Substitutions in a minibinder against a bacterial DUF4442 domain-containing protein

The target is a bacterial DUF4442 domain-containing protein: MPRPAVEPIAPPDRDTLPSRPEVTQQHGYFHAGATSAIADSAGGYAAYTLFPDHTDVLTVEYKINLLAPAVGDHLEAIGTVLKPGRTLTVCQLEVFAHHHTQRKLIATGQQTLIQVTRPTP

The starting binder is: GDRRVVIDVFRRPDGKLPVIITPSKERRVERLSRTLDPRENRDLILTFTRESGKELVLDLRYKLPPQ

Computed backbone of the complex, before any changes:
């Protein structure tokens, strides 16, 4: 397994990047796992921000369809509450990849969350 | 307004990941901006503070392959 590229960079007094090939390129990509993770987070956070401070939310399930590879250097995940509820909340999930000036839908899905009440204070 | 949150993740040439979390125009949660280093596991846990002082922990721990 290759070692991570976290070696001490001996840059002088600036934020100088290493001279690896990927550092000199303007292109990038994200793995499919990142797409799913930020979609789940966007929906979870959307639901969480609508509820009282004493509650938490847990994802019960979500389904995501990966429509295209995550080509580019910017992912945009949007979580939208479709149905708020005391027990069940449903969110729509969308992920766009940005590459140069192009914005492309690369994933879509739905998420169901439950609201749980914390004990105390 | 719509009840939504937008999470923007960027990849810089140095491999770091600026993240911007933008809630809808509702005033319950502030917009957050932070740059993550995926080589540091704890940097993938984001803590947000509401106006009430309540902390929200967003756990984004997932494996990103090294470059």
């Amino acid at each position: 397994m290759p070692r991570p590229a976290v070696e001490p960079i001996a840059p002088p007094d600036r934020d100088t990047l290493p001279s690896r090939p990927e550092v000199t390129q303007q292109h990038g990509y994200f793995h499919a796992g990142a797409t799913s993770a930020i979609a789940d987070s966007a929906g979870g956070y959307a639901a969480y921000t609508l509820f009282p401070d004493h509650t938490d939310v847990l994802t019960v399930e979500y389904k995501i369809n990966l429509l295209a590879p995550a080509v580019g250097d910017h992912l945009e995940a949007i979580g939208t509450v479709l149905k708020p509820g005391r027990t069940l909340t449903v969110c729509q999930l969308e992920v766009f990849a940005h590459h140069h000036t192009q914005r492309k839908l690369i994933a879509t899905g739905q998420q169901t969350l439950i609201q749980v009440t914390r004990p105390t204070p | 307004g719509d009840r939504r949150v937008v999470i923007d993740v960027f990849r810089r040439p140095d491999g770091k990941l600026p993240v911007i979390i933008t809630p809808s125009k509702e005033r319950r949660v502030e917009r957050l901006s932070r740059t993550l280093d995926p080589r540091e596991n704890r940097d993938l846990i984001l803590t947000f503070t509401r106006e009430s002082g309540k902390e929200l922990v967003l756990d984004l721990r997932y494996k990103l392959p090294p470059q």

All structures and outcomes described here are a model's predictions, and none has been measured.

The starting binder is the first reference. Its loop residue P65 makes no lasting contact with the target. What does P65R do?

Result: Predicted binding is about the same. R65 also stays clear of the target, which probably explains the indifference, although the binder shifts and its Y62 leaves target A34. P65 stays.

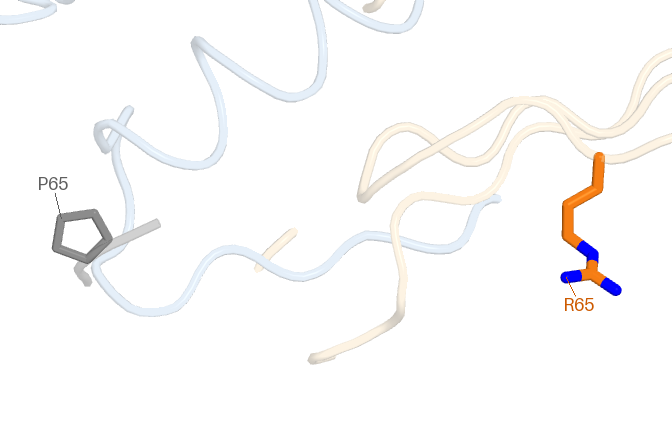
P65R, with the old side chain gray and the new one orange; target residues, blue in the close-ups, are too distant to appear here. In every panel, a dashed line is a polar contact in that particular model; the description keeps to bonds found in a majority of the models.

Binder K63, also in a loop, has no regular partner on the target. How does K63F fare?

Result: The substitution is expected to enhance affinity. As the binder repositions, F63 settles against target F30, A34 and I38. The ring probably buries a hydrophobic patch that a charged lysine suits poorly. This variant becomes the reference.

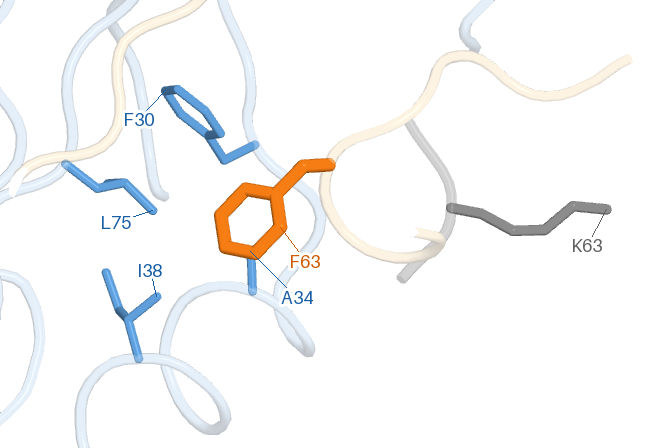
K63F beside target F30, A34, I38 and L75.

Binder R28, in the third strand, rests on target Y48 and T49. It hydrogen-bonds to the target backbone at Y48, F51, P52 and T55, and to the Y48 and T55 side chains. What follows from R28I?

Result: This variant is less likely to bind, by the model. I28 touches only target T49, the binder moves, and its neighbouring R27 loses a salt bridge to target D53. The likely cause is that a hydrocarbon side chain cannot replace arginine's hydrogen bonds. R28 is kept.

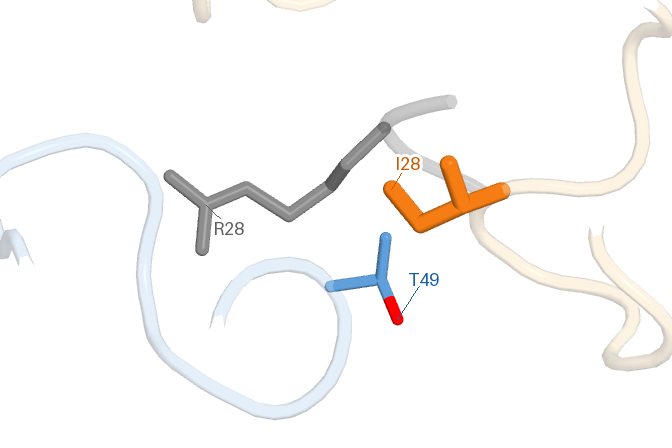
R28I next to target T49.

In the fifth strand, binder K54 lies against target Y48 and forms a salt bridge with target D56. Does K54R change anything?

Result: Expected affinity hardly moves. R54 keeps the charge but holds no stable contact, suggesting that the lysine's salt bridge contributes little in this reference. K54 remains.

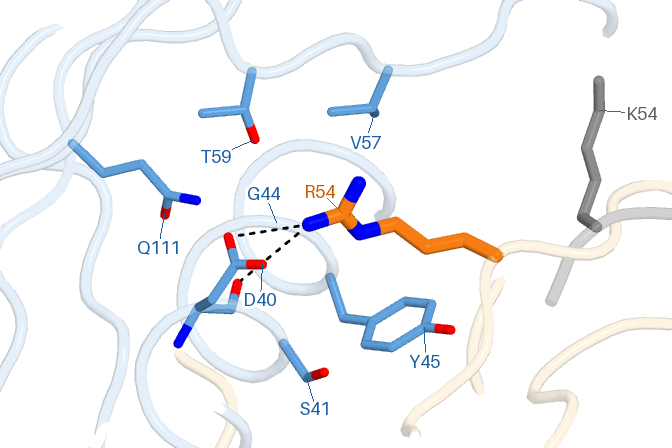
K54R with nearby target residues, including D40, S41, Y45 and V57.

Binder V9, in the first strand, pairs through its backbone with target L75. What is the effect of V9L?

Result: The predicted effect is negative. L9 keeps the pairing and adds contacts with target F30, I38 and L75, but the binder shifts, breaking the bonds from its R27 to target D53 and from its R28 to target Y48. The larger side chain may crowd the patch that binder F63 already occupies. V9 stays.

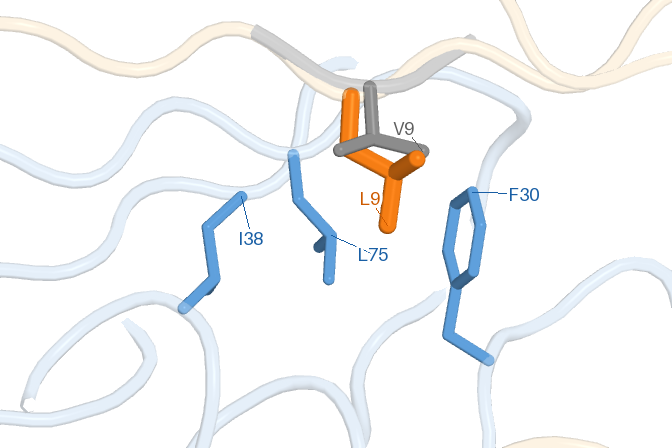
V9L among target F30, I38 and L75.

Binder R28 holds its hydrogen-bond network around target Y48 to T55, while binder L58, in the fifth strand, grazes target I38 and S41. What happens with R28P/L58P?

Result: The pair is predicted to impair binding. P28 loses hold of the target, P58 only brushes target S41, and the binder sits differently. Proline lacks a backbone NH and fits strands poorly, so distortion may add to the loss of the arginine, though the two substitutions cannot be separated here. Neither is kept.

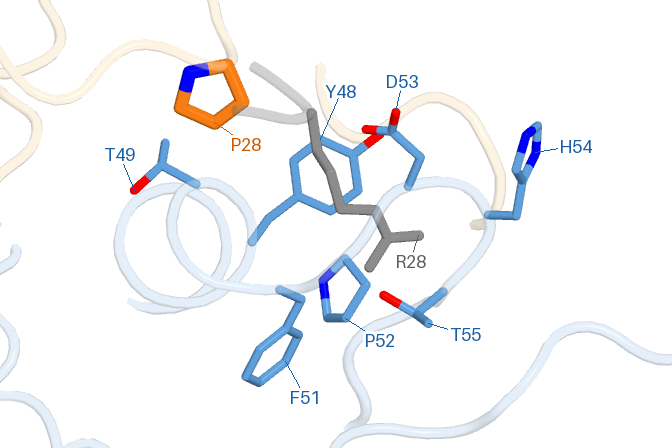
R28P with target Y48, T49 and F51 through T55.

Binder V6, in the first strand, leans on target I78. How does V6H compare?

Result: By the model, binding is about as likely as before. H6 still touches target I78 and adds a hydrogen bond to target E76. With the binder displaced, its R11 gains a salt bridge to target D73 while its R27 loses one to target D53, so gains and losses may cancel. The reference keeps V6.

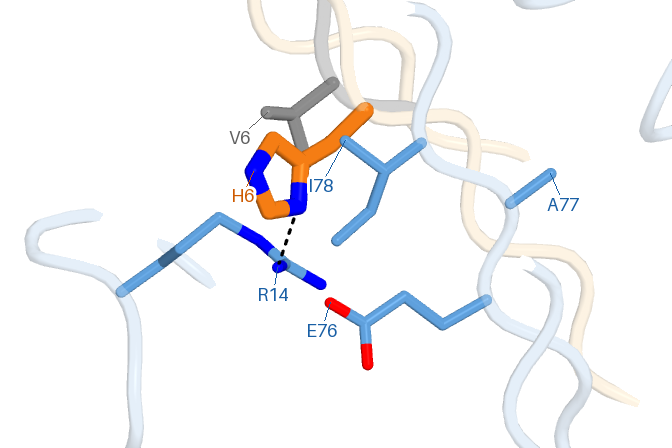
V6H near target R14, E76, A77 and I78.

With binder V9 paired to target L75 and binder R28 bonded around target Y48 to T55, what does V9T/R28W do?

Result: It is expected to reduce affinity greatly. T9 retains the pairing and touches target I38. W28 rests on target T49 and bonds to its backbone, but the arginine's network is gone, and binder R27 loses bonds as the complex rearranges. That loss and a polar threonine beside a hydrophobic patch could both contribute. The reference stands.

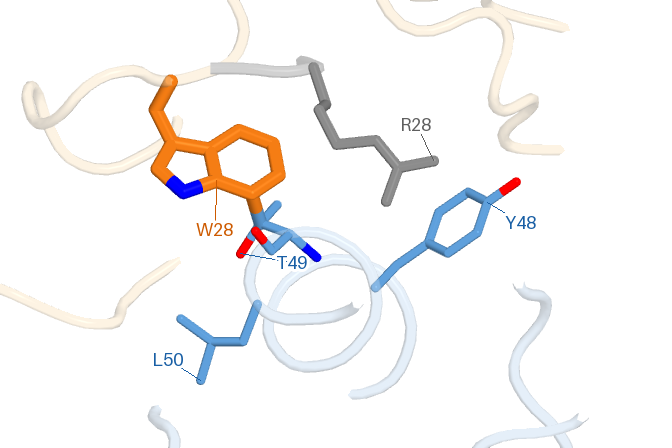
R28W beside target Y48, T49 and L50.

Binder R11, ending the first strand, pairs with the backbone of target D73, lies on target F30 and hydrogen-bonds to the backbone of target Y29. What comes of R11K?

Result: The predicted effect is neutral. K11 reproduces these interactions and also leans on target D73, so another long, positive side chain seems able to serve. R11 is retained.

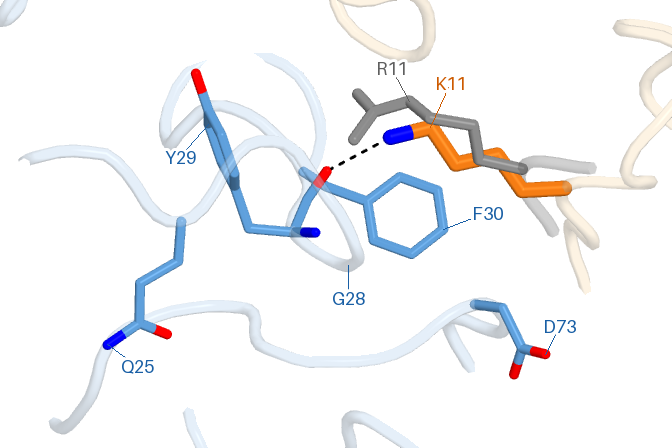
R11K with target Q25, G28, Y29, F30 and D73.

Binder R11 and F63 both touch target F30, with F63 also covering target A34 and I38. How does R11W/F63Y fare?

Result: The variant is far less likely to bind, by the model. The binder cannot be placed reliably, so no contacts explain the outcome. Tryptophan's bulk or a buried tyrosine hydroxyl might be responsible, but neither is tested alone. Both are dropped.

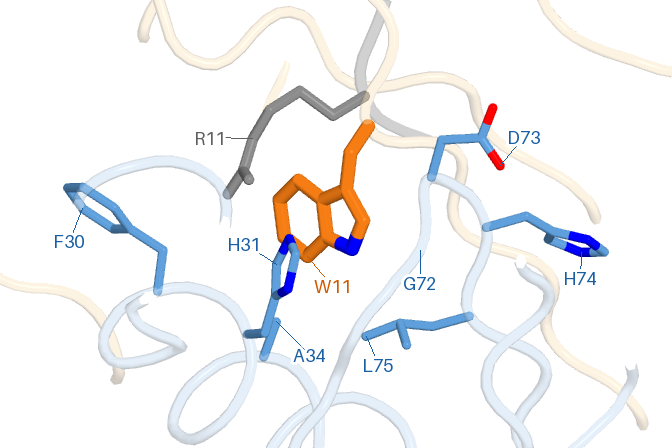
R11W with target residues including F30, A34, D73 and L75.

Binder F48, in the fourth strand, sits against target Y45. What does F48M do?

Result: No appreciable change in affinity is expected. M48 reaches the same tyrosine despite a shift of the binder, which suggests that this contact needs no aromatic ring. F48 stays.

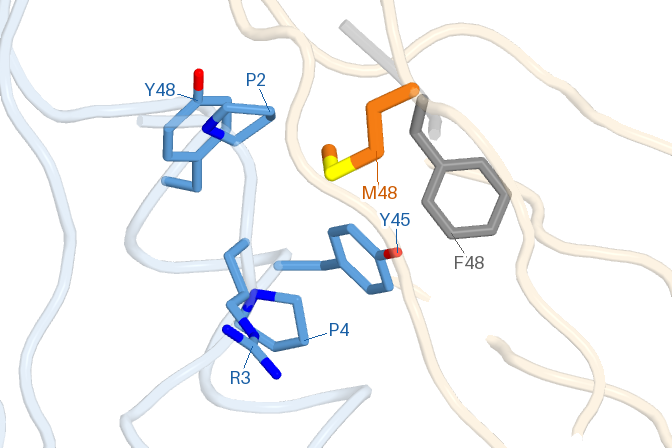
F48M near target P2, R3, P4, Y45 and Y48.

In the same strand, binder L46 has no persistent target contact. Does L46I matter?

Result: Predicted binding is essentially unaltered. I46 likewise stays off the target, and exchanging similar hydrophobic residues there probably disturbs little. The reference keeps L46.

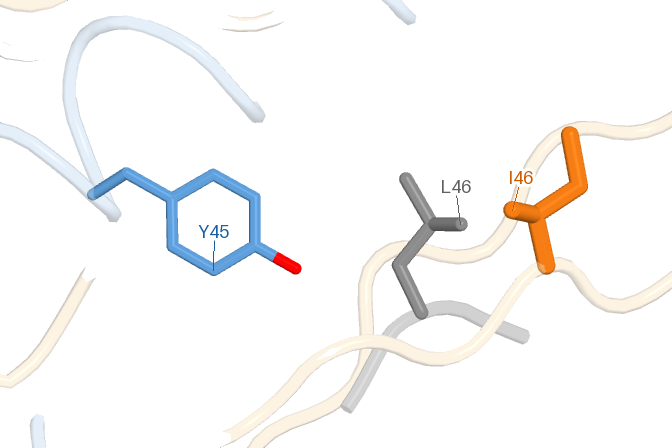
L46I with target Y45.

Binder R3, in the first strand, pairs with target V81 and touches target L50 and V81. Binder R50, in the fourth strand, has no settled contact in this reference. What is the effect of R3D/R50L?

Result: Together they are predicted to improve binding. D3 keeps its interactions with target V81 but leaves target L50, while the binder's new L50 just grazes target T49. The binder shifts, its R27 trading target F51 and D53 for A46, and its V6 reaching target E76. The new seating or the lower positive charge may help, but neither substitution can be credited alone. Both enter the reference.

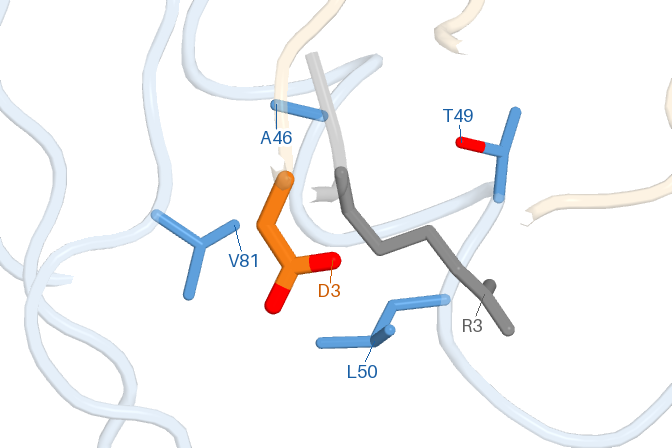
R3D beside target A46, T49, L50 and V81.

Binder K54 now bonds to the target backbone at Y48, F51 and P52 and touches target Y48 and D53. The binder's loop residue Y62 covers target H31, G33 and A34. What follows from K54W/Y62K?

Result: Reduced affinity is expected. W54 lies against target D56 and R118 without the backbone bonds, K62 keeps only target G33 and A34, and the binder moves again. Losing either the lysine's hydrogen bonds or the tyrosine's broad surface could account for this. Neither substitution is carried forward.

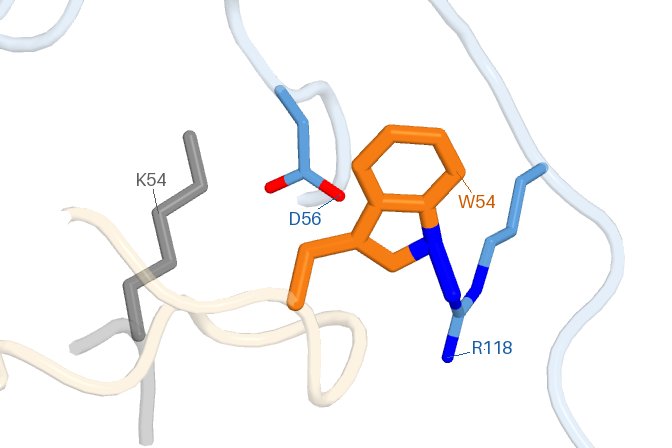
K54W with target D56 and R118.

Binder D2, just before the first strand, does not engage the target consistently. How does D2Y compare?

Result: The predicted effect is positive. Y2 rests on target T49 and hydrogen-bonds to it through its own backbone. This extra foothold apparently outweighs the contacts lost between binder R4, V6 and I7 and target T80, E76 and Y45, respectively. Y2 joins the reference.

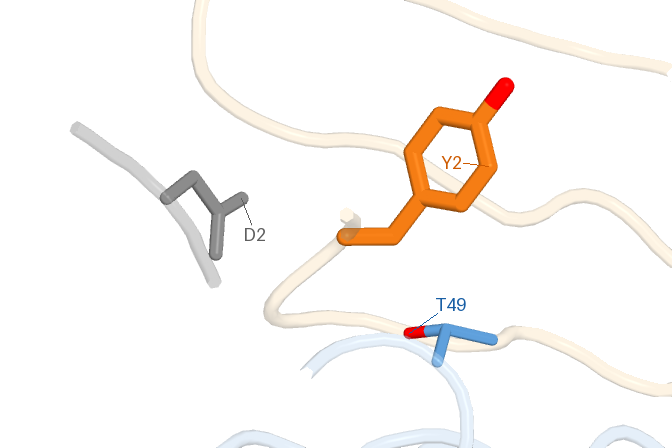
D2Y next to target T49.

Binder E55, in the fifth strand, only skims target Y45 and Y48. What does E55D do?

Result: The model finds binding about equally likely. The shorter D55 keeps the charge and skims just target Y48, so these marginal contacts probably count for little. E55 remains.

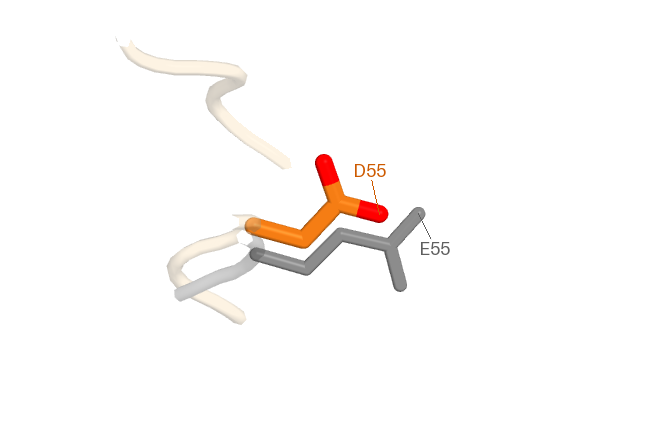
E55D, with no target residue near enough to be drawn.

The best design overall carries D2Y/R3D/R50L/K63F and, by the model, is far more likely to bind than the start: GYDRVVIDVFRRPDGKLPVIITPSKERRVERLSRTLDPRENRDLILTFTLESGKELVLDLRYFLPPQ

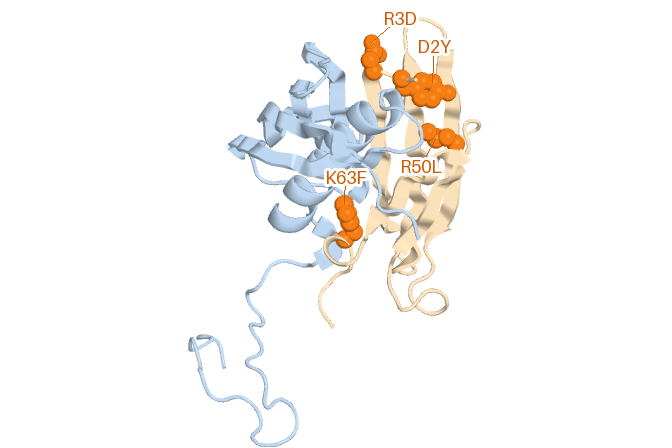
The final complex, with the target pale blue, the binder pale orange and the side chains of D2Y/R3D/R50L/K63F as orange spheres.

Against this target, the predictions favor a binder strand whose positions 3, 5, 7, 9 and 11 pair with the backbone of target V81, G79, A77, L75 and D73. Its hydrophobic V5, I7 and V9 face the target helix from I38 to A46, with valine preferred to leucine at 9, and either arginine or lysine suits 11. Aromatic binder residues extend the interface at both ends: F63 on the target's F30, A34 and I38 patch, with Y62 alongside, and Y2 on target T49. D3 and L50 in the binder are supported only as a pair.

The target backbone around Y48 and F51 appears to favor long hydrogen-bond donors, supplied by binder R28 in an earlier reference and by K54 in the final complex, where binder L56 covers target Y45 and Y48. The predictions argue against R28I and against the combinations R28P/L58P, K54W/Y62K and especially V9T/R28W and R11W/F63Y, all of which give up a basic side chain that bonds to the target's backbone.